# An antibody Fv against ferrous iron transport protein A

The surface covered by the binder combined strands, a glycine-containing loop and the edges of short helices, with hydrophobic side chains lying among charged ones. It belonged to ferrous iron transport protein A from *Ignisphaera aggregans*, and the binder was an antibody Fv. All structures and changes in binding described here were computed, and none was measured.

Target sequence: MASNSSIATLESLARNTKFKIKDIIAGHGLKQRLLQMGFVPGTEGFVVNNTGGHVVVYIRNSQVGISKGIAKKIYVEIV

Starting Fv: VH: QVQLVQSGAEVKKPGASVKVSCKASGYTFTHYKMHWVRQAPGQGLEWMGEIDPEYGKTNYNEKFNTRVTMTRDTSTSTVYMELSSLRSEDTAVYYCVLRHYDDDEKLITYWGQGTTVTVSS VL: DIQLTQSPSFLSASVGDRVTITCSASTSVYHFEWYQQKPGKAPKLLIYTADELESGVPSRFSGSGSGTEFTLTISSLQPEDFATYYCHQYTPLTSTFGQGTKLEIK

Predicted complex (target, then binder):
């Protein structure tokens, strides 16, 4: 299911939603930092918590919290 | 300062292939995706696909997926678009396009000068 | 695939007129732009992020909208504004252009 309706921002996902990283749409600096944190295209993870001002995900054997502003720049496929 | 310089016009017969080049300068070539967009005479703009020059990863418009190949050569900062099994409706101007956001969320765009490809018997 | 439909496809107007062009998307889009193209030239970015004016673009141009409905407005048409206008969207894997709106002198 690779239609546009299957692509979402990480920010939009509810708790327990499983995802696969598709792309990061940001300037080069921020993109490089997110790649280093494990947000690499093809990597799977799931949403631990999406309340308040942060999205917490489990990705590459770690819990990682990012601001909702940054989470809006991370595009994922819901799996 | 950023320049995208494309190869010259091509005249091809139906069934042939064409490979258009786009040499980039004035920025770090591997940092940003390059896009290809075409425009047939009197028609609108049509996105063909994109390439990430760092890794060579591509995403193609489904319309062209079986006929288009995009590649790059990082040593010359050049991207290529090859379209095979040419038809008369592939007659168009082909543009390479640099399109990305900077860290301040400003959109940066640059267009090559265009390459005219004419497909005729 | 996301489809963008511009309205109108052709528009005839006089210098000084207020001109409005709309673009409807088949689904919500993430990155939305307006481009201007004159004959024989590559397109030129006018508006990005639906409502942000590109550097060097005259303030008579403005954009609005979100989700599926977007509008380009030229508040007082000038002779150099007769051109074809395209809306554009990018979703990380695909890009789509509207069919264009040709703005002609009346």
């Amino acid at each position: 299911m690779a239609s546009n309706s299957s692509i979402a921002t990480l920010e939009s996902l509810a708790r327990n939603t499983k995802f696969k990283i598709k792309d990061i749409i940001a300037g080069h600096g921020l993109k490089q930092r997110l790649l280093q944190m494990g947000f690499v295209p093809g990597t799977e993870g799931f949403v631990v918590n999406n309340t308040g001002g942060h999205v917490v995900v489990y990705i590459r054997n770690s819990q990682v919290g990012i601001s909702k502003g940054i989470a809006k720049k991370i595009y994922v496929e819901i799996v | 300062q950023v320049q995208l310089v494309q190869s010259g016009a091509e005249v091809k017969k139906p069934g042939a292939s064409v490979k258009v080049s786009c040499k980039a300068s004035g920025y770090t070539f591997t940092h940003y995706k390059m896009h290809w967009v075409r425009q047939a005479p009197g028609q609108g703009l049509e996105w063909m696909g994109e390439i990430d020059p760092e890794y060579g990863k591509t995403n193609y418009n489904e319309k062209f997926n079986t006929r288009v190949t995009m590649t790059r050569d990082t040593s010359t900062s050049t991207v290529y678009m090859e379209l095979s099994s040419l038809r008369s409706e592939d007659t168009a101007v082909y543009y390479c396009v640099l399109r990305h956001y900077d860290d301040d969320e400003k959109l940066i765009t640059y267009w090559g000068q265009g390459t005219t490809v004419t497909v005729s018997s | 695939d996301i489809q963008l439909t511009q309205s109108p496809s052709f528009l005839s107007a006089s210098v000084g007129d207020r001109v409005t062009i709309t673009c409807s998307a088949s689904t919500s889009v993430y990155h939305f732009e307006w481009y201007q193209q004159k004959p024989g030239k590559a397109p030129k970015l006018l508006i990005y992020t639906a409502d942000e004016l590109e550097s060097g673009v005259p303030s008579r141009f403005s954009g609005s909208g979100s989700g599926t409905e977007f509008t380009l407005t030229i508040s007082s048409l000038q002779p150099e504004d007769f051109a074809t206008y395209y809306c554009h969207q990018y979703t990380p894997l695909t890009s789509t252009f509207g069919q264009g709106t040709k703005l002609e002198i009346k």

Numbering runs sequentially along each chain and follows no antibody scheme. Residues labelled heavy-chain or light-chain are the binder's. Each mutant was made from, and compared with, the working design, meaning the most favorable sequence up to that point.

## 1. Heavy-chain Y32→S

Heavy-chain Y32, in CDR-H1, rested against target H28. Replacing it with serine was predicted to stabilize the complex, and the mutant became the working design. The serine made no lasting contact, but the Fv shifted. Heavy-chain Y101 and E105 reached target A26, and the glutamate hydrogen-bonded to the backbone of target G27, while light-chain H31 left target I25 and Y75. Removing the ring may have let CDR-H3 settle against the target loop.

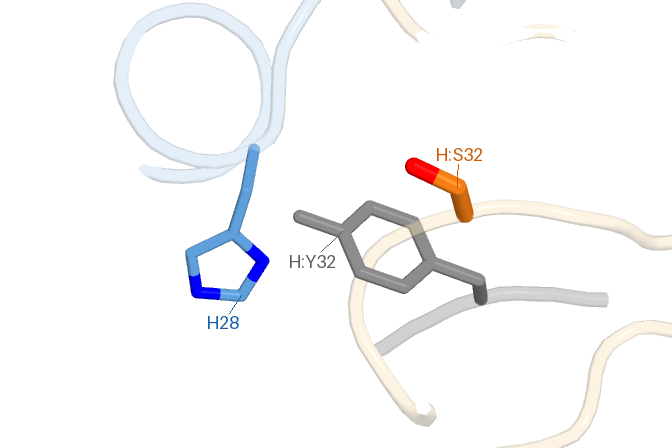
Heavy-chain Y32→S beside target H28, with the old side chain gray, the new one orange and target residues blue. Each close-up shows one of several predicted models, with close polar atoms joined by dashes; the text counts only contacts that most of the models share.

## 2. Heavy-chain I108→R

The CDR-H3 residue edited here, heavy-chain I108, had no persistent contact with the target. Arginine left the predicted stability essentially unchanged and was not kept. It too stayed clear of the target, which probably explains why so different a side chain mattered so little.

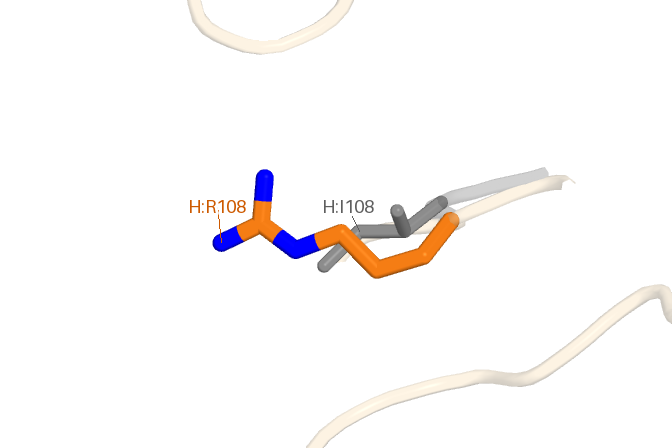
Heavy-chain I108→R, with no target residue near enough to be drawn.

## 3. Heavy-chain Y101→H + E105→D

Heavy-chain Y101 lay along target I25, A26 and G27. Heavy-chain E105 touched target A26 and L30, bonded to the G27 backbone and formed a salt bridge with K73. Shrinking both was predicted to destabilize the complex severely, and the mutant was discarded. The histidine lost target G27, and the aspartate merely rested against K73, with neither polar interaction. Reduced reach was a plausible cause, though the two edits could not be separated.

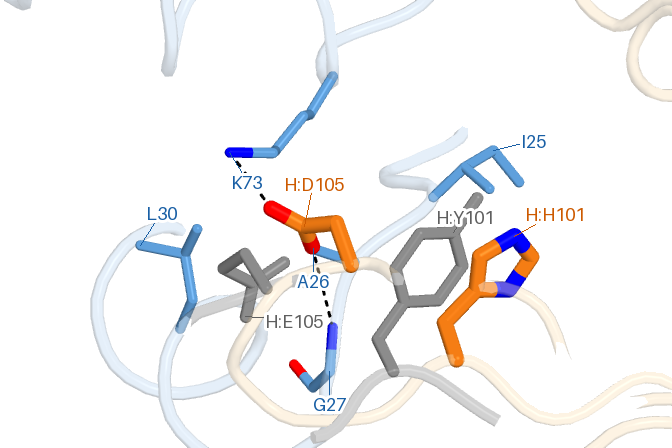
Heavy-chain Y101→H + E105→D with target I25, A26, G27, L30 and K73.

## 4. Light-chain T91→N + L93→E

In CDR-L3 of the working design, light-chain T91 had no regular partner, and light-chain L93 leaned on target K22. The paired edits were predicted to stabilize the complex and were carried forward. The asparagine met target I7 and Y75. The glutamate touched target I7 and formed a salt bridge with K22, despite lying near the like-charged E77. Broader coverage of the strands, the new charge pair, or both could account for the gain.

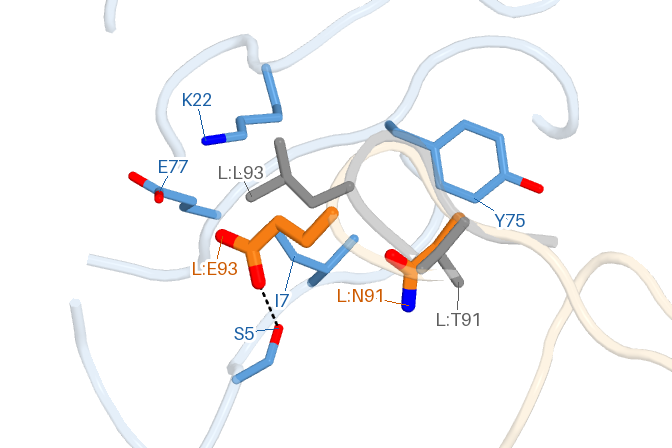
Light-chain T91→N + L93→E with target S5, I7, K22, Y75 and E77.

## 5. Heavy-chain S32→Y + K33→R

Heavy-chain S32 stood free of the target, while heavy-chain K33 formed a salt bridge with target D23. A large destabilization was predicted for this mutant, which was set aside. The arginine kept the bridge but approached the positive target K31. The tyrosine returned to target H28, the Fv shifted, and heavy-chain E105 lost target A26 and its bond to G27. This partial reversal of mutant 1 cast suspicion on the tyrosine.

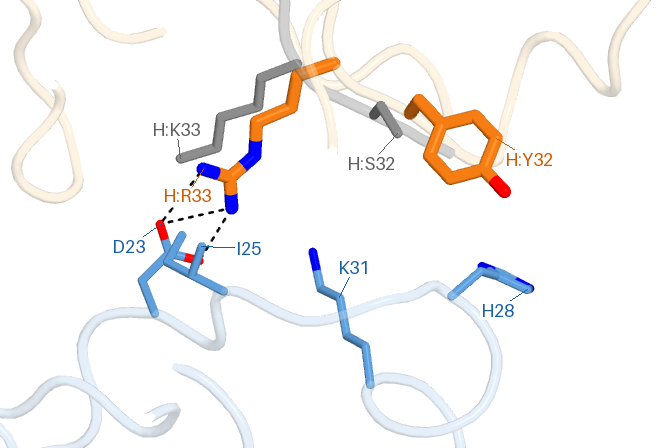
Heavy-chain S32→Y + K33→R with target D23, I25, H28 and K31.

## 6. Heavy-chain K33→R

Here heavy-chain K33, the partner of target D23, was edited alone. Predicted stability hardly moved, and lysine was retained. Arginine again bridged to target D23 and again lay near K31. Either positive side chain therefore seemed to serve, and the loss in mutant 5 probably came from the tyrosine or from the combination.

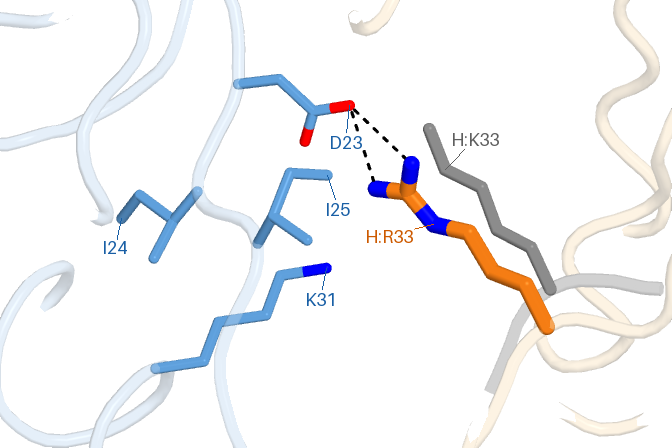
Heavy-chain K33→R with target D23, I24, I25 and K31.

## 7. Heavy-chain Y101→R + light-chain Y30→F + E93→L

Heavy-chain Y101 covered target I25 to G27, light-chain Y30 covered target A8, T9 and S12, and light-chain E93 touched target I7 and paired with K22. Together the edits were predicted to destabilize the complex greatly, so none was kept. The arginine held only target A26, the phenylalanine exchanged S12 for Y75, and the leucine held only I7. Uncovering the hydrophobic target I25 and losing the salt bridge may both have contributed.

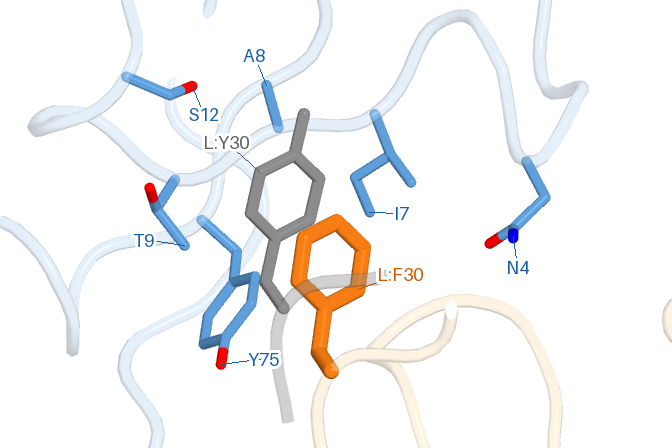
Light-chain Y30→F with target N4, I7, A8, T9, S12 and Y75.

## 8. Light-chain Y90→S

The ring of light-chain Y90 sat against target I25. Serine in its place was predicted to cause a large loss of stability and was rejected. It did not reach the target, and its neighbors also let go: light-chain N91 lost target Y75, light-chain P92 lost target I25, and light-chain E93 lost target I7. The tyrosine apparently supported CDR-L3 as well as covering a hydrophobic side chain.

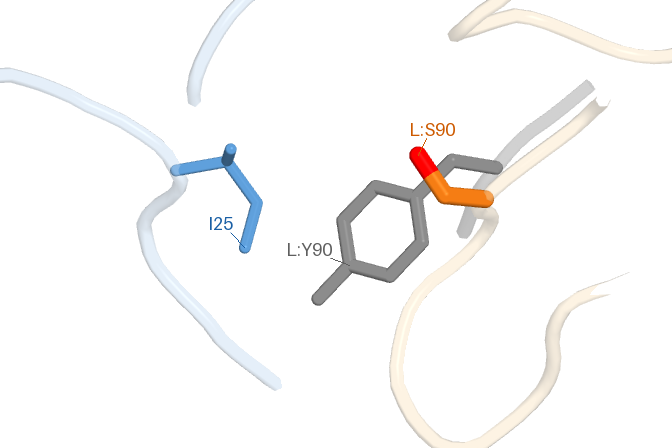
Light-chain Y90→S with target I25.

## 9. Heavy-chain H31→N + light-chain H31→N + E93→R

Heavy-chain H31 touched and hydrogen-bonded to target H28, light-chain H31 grazed target Y75, and light-chain E93 contacted target I7 and bridged to K22. This mutant was predicted to stabilize the complex and became the working design. The heavy-chain asparagine preserved the H28 interactions, and the light-chain one remained marginal. The arginine kept target I7, hydrogen-bonded to S5, including its backbone, and bridged to E77. Turning a nearby like charge into a partner may have helped, but no edit was isolated.

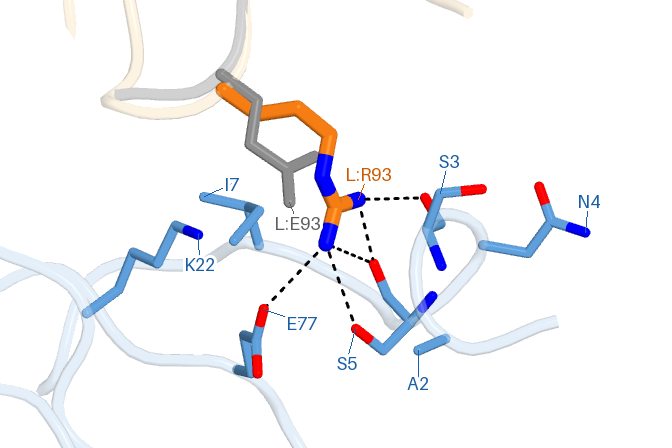
Light-chain E93→R with target A2, S3, N4, S5, I7, K22 and E77.

## 10. Heavy-chain S32→Y + K33→R

The edits of mutant 5 were applied to the new working design, where heavy-chain S32 still had no partner and heavy-chain K33 still paired with target D23. They were again predicted to destabilize the complex strongly and were dropped. The arginine kept its bridge, the tyrosine only brushed target H28, and light-chain R93 lost its bridge to target E77. These modest changes did not explain so large an effect.

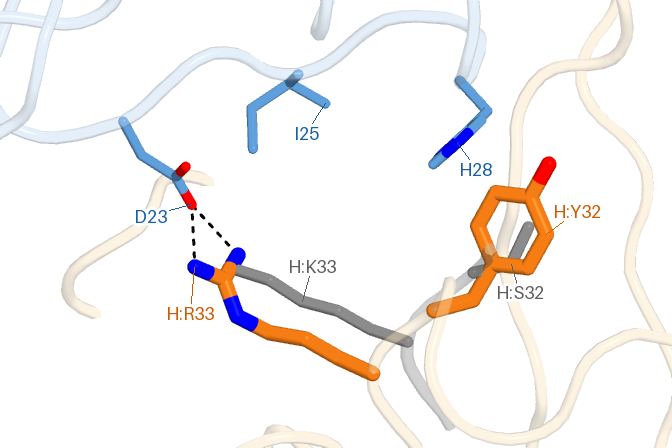
Heavy-chain S32→Y + K33→R with target D23, I25 and H28.

## 11. Light-chain N91→P

Light-chain N91 lay against target I7 and Y75. With proline there, predicted stability fell sharply, and asparagine stayed. The proline only skimmed target I25. Light-chain P92 moved from target K22 toward I7, and light-chain R93 lost its links to the target S5 backbone and E77. Proline restricts the backbone and lacks an amide hydrogen, so a second one in succession probably distorted the loop.

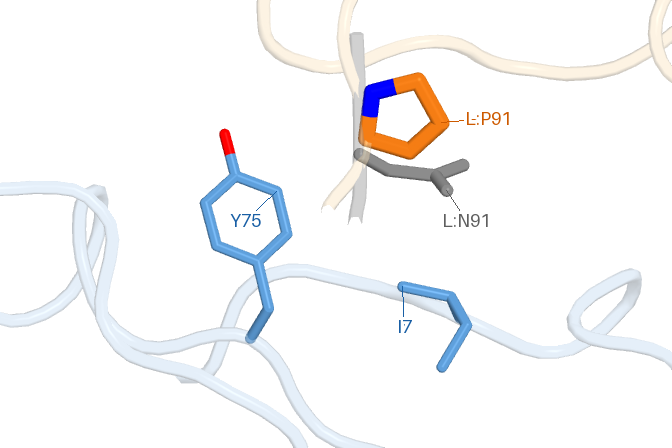
Light-chain N91→P with target I7 and Y75.

## 12. Heavy-chain S32→Y + light-chain F32→L + R93→E

Neither heavy-chain S32 nor light-chain F32 engaged the target, whereas light-chain R93 contacted target S5, I7 and E77. The combination was predicted to be about neutral and was not adopted. The leucine stayed out of contact, and the glutamate bridged to target K22 and bonded to the N4 backbone. This time the tyrosine lay on target G27 and hydrogen-bonded to the H28 backbone. Its cost may depend on how it is seated, or the other edits may have offset it.

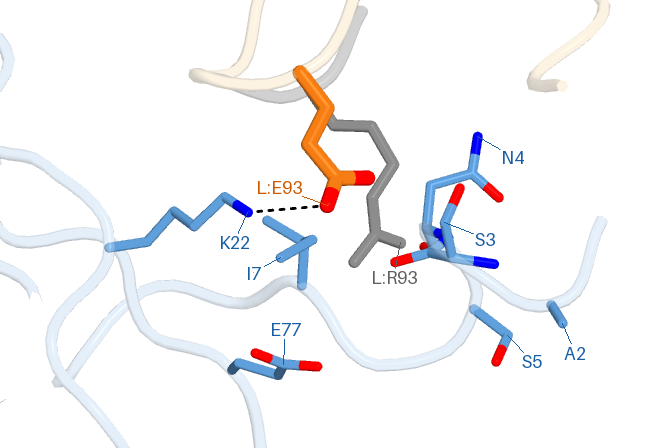
Light-chain R93→E with target A2, S3, N4, S5, I7, K22 and E77.

## 13. Light-chain P92→T

Light-chain P92 nestled among target K22, D23, I25 and Y75. Threonine was predicted to destabilize the complex markedly and was not retained. It kept only a glancing contact with target D23, and the Fv moved. Heavy-chain K33 and E105 lost their salt bridges, and heavy-chain Y101 left target I25. The compact, rigid proline seemed to hold both chains in register with the target.

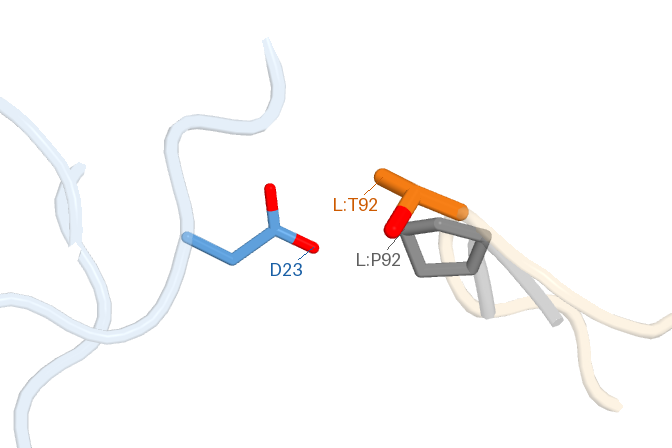
Light-chain P92→T with target D23, the old binder being laid onto the new pose.

## 14. Light-chain Y30→R + Y90→N + R93→Y

Light-chain Y30 spanned target A8, T9, S12 and Y75, light-chain Y90 covered target I25, and light-chain R93 joined target S5, I7 and E77. The prediction was a much less stable complex, and the working design stood. The arginine held only target T9, and the asparagine scarcely reached I25 and Y75. The new tyrosine touched target N4, I7 and K22 without polar bonds. Losing the ring at light-chain 90 was a likely contributor, given mutant 8.

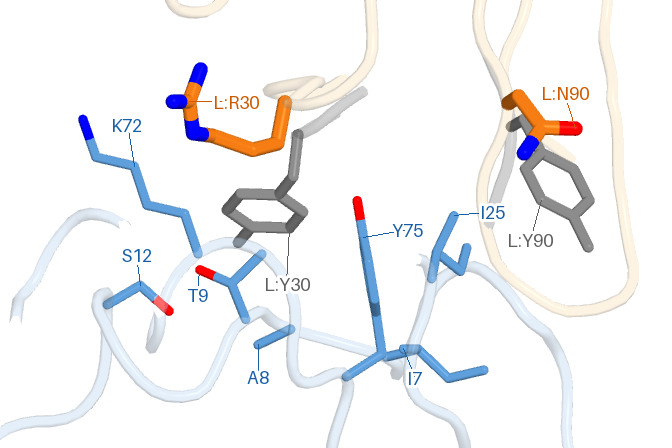
Light-chain Y30→R + Y90→N with target I7, A8, T9, S12, I25, K72 and Y75.

## 15. Light-chain R93→V

This edit replaced only light-chain R93, which bonded to target S5, touched I7 and bridged to E77. No appreciable change in stability was predicted, and arginine remained. Valine rested against target N4 and I7, and light-chain I2 also reached target N4. The arginine's polar bonds thus appeared replaceable by nonpolar contact, which cautioned against crediting them with the gain in mutant 9.

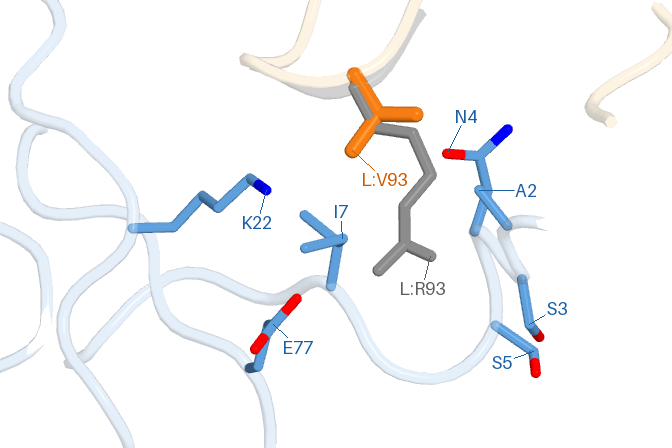
Light-chain R93→V with target A2, S3, N4, S5, I7, K22 and E77.

## 16. Heavy-chain S32→Y + K57→E

Heavy-chain S32 and, in CDR-H2, heavy-chain K57 both lacked stable contacts with the target. Editing them was predicted to destabilize the complex substantially, and both edits were abandoned. The glutamate found no partner, and the tyrosine leaned on target H28. Light-chain N91 lost target Y75, and light-chain R93 lost target I7 and the S5 backbone. The tyrosine was again suspect, although an effect of the charge reversal could not be excluded.

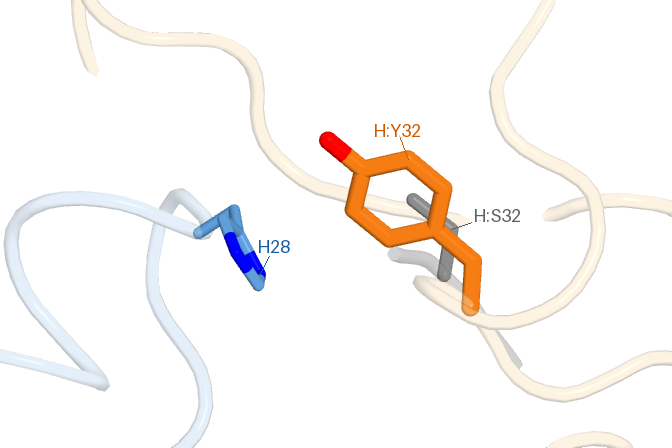
Heavy-chain S32→Y with target H28.

## 17. Heavy-chain N31→D + E105→D + light-chain R93→Y

Heavy-chain N31 hydrogen-bonded to target H28, heavy-chain E105 engaged target A26, G27, L30 and K73, and light-chain R93 reached target S5, I7 and E77. This mutant was predicted to be far less stable and was not taken further. Heavy-chain D31 hardly met target H28. Heavy-chain D105 kept both polar interactions but missed target L30. The tyrosine moved to target K22, bonding to its backbone. The loss may have been shared among these sites.

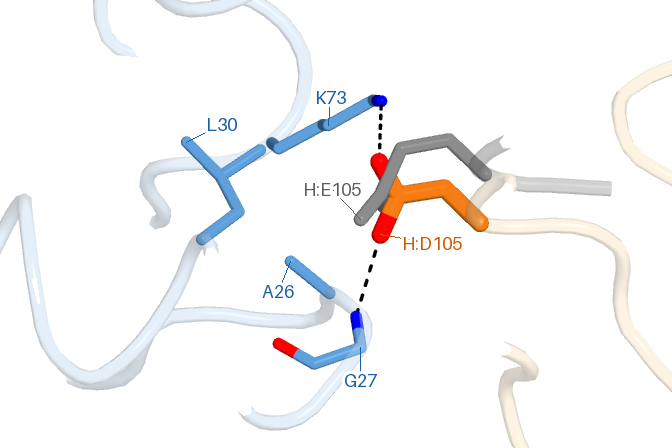
Heavy-chain E105→D with target A26, G27, L30 and K73.

## 18. Heavy-chain N31→K + Y101→E + light-chain Y90→L

Heavy-chain N31 bonded to target H28, heavy-chain Y101 covered target I25 and A26, and light-chain Y90 also rested on target I25. Replacing all three was predicted to destabilize the complex heavily, and the mutant was rejected. The Fv could not be placed reliably, so no new contacts could be read. Removing both rings from target I25, and putting a charge in place of one, was a plausible but unconfirmed cause.

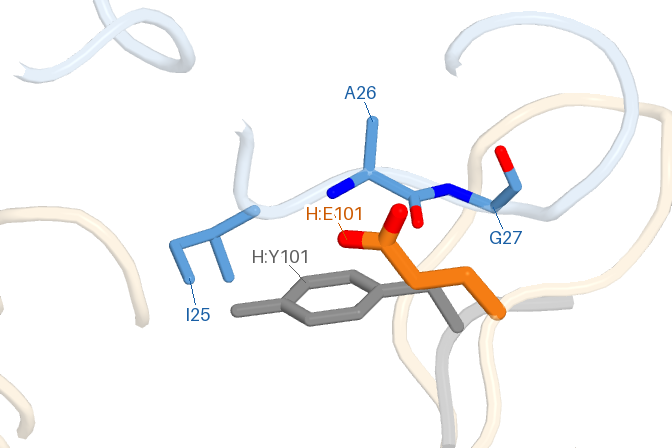
Heavy-chain Y101→E with target I25, A26 and G27.

## The final design

Mutant 9 was the best design overall. It carried heavy-chain H31→N + Y32→S and light-chain H31→N + T91→N + L93→R. Its complex was predicted to be far more stable than the starting one, and its interface was modelled with confidence.

Final Fv: VH: QVQLVQSGAEVKKPGASVKVSCKASGYTFTNSKMHWVRQAPGQGLEWMGEIDPEYGKTNYNEKFNTRVTMTRDTSTSTVYMELSSLRSEDTAVYYCVLRHYDDDEKLITYWGQGTTVTVSS VL: DIQLTQSPSFLSASVGDRVTITCSASTSVYNFEWYQQKPGKAPKLLIYTADELESGVPSRFSGSGSGTEFTLTISSLQPEDFATYYCHQYNPRTSTFGQGTKLEIK

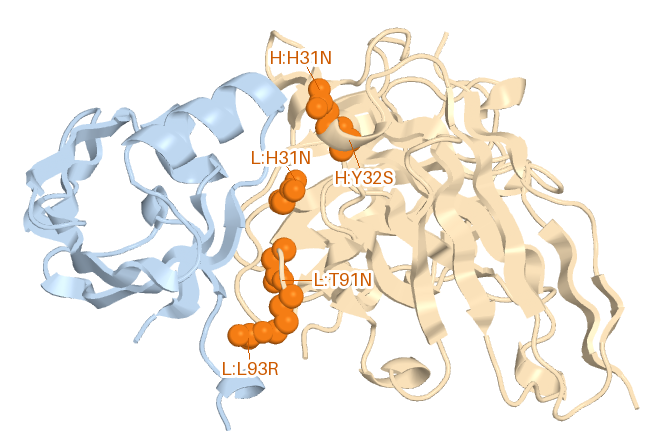
The final complex, with the target pale blue, the binder pale orange and side chains that differ from the start shown as orange spheres.

## What the predictions favor on this target

The predictions favored a closely fitted CDR-L3 over target I7, I25 and Y75. Single edits supported an aromatic ring at light-chain 90 and proline at light-chain 92, with asparagine much preferred to proline between them. Light-chain 93 was more permissive, since valine served about as well as arginine beside target I7.

Around this core, the favored designs placed lysine at heavy-chain 33 against target D23, where arginine was also tolerated. They kept glutamate at heavy-chain 105, reaching target L30, K73 and the G27 backbone. They also kept tyrosine at heavy-chain 101 over target I25 and A26, tyrosine at light-chain 30 over target A8 and T9, and a neutral hydrogen-bonding group at heavy-chain 31 beside target H28. These last four preferences were less certain, because those positions were only edited in combination.

A small residue was favored at heavy-chain 32, where tyrosine was tolerated in just one combination. The other changes to avoid were stripping the rings from target I25, shortening the glutamate that met target K73, and moving or adding a proline in CDR-L3.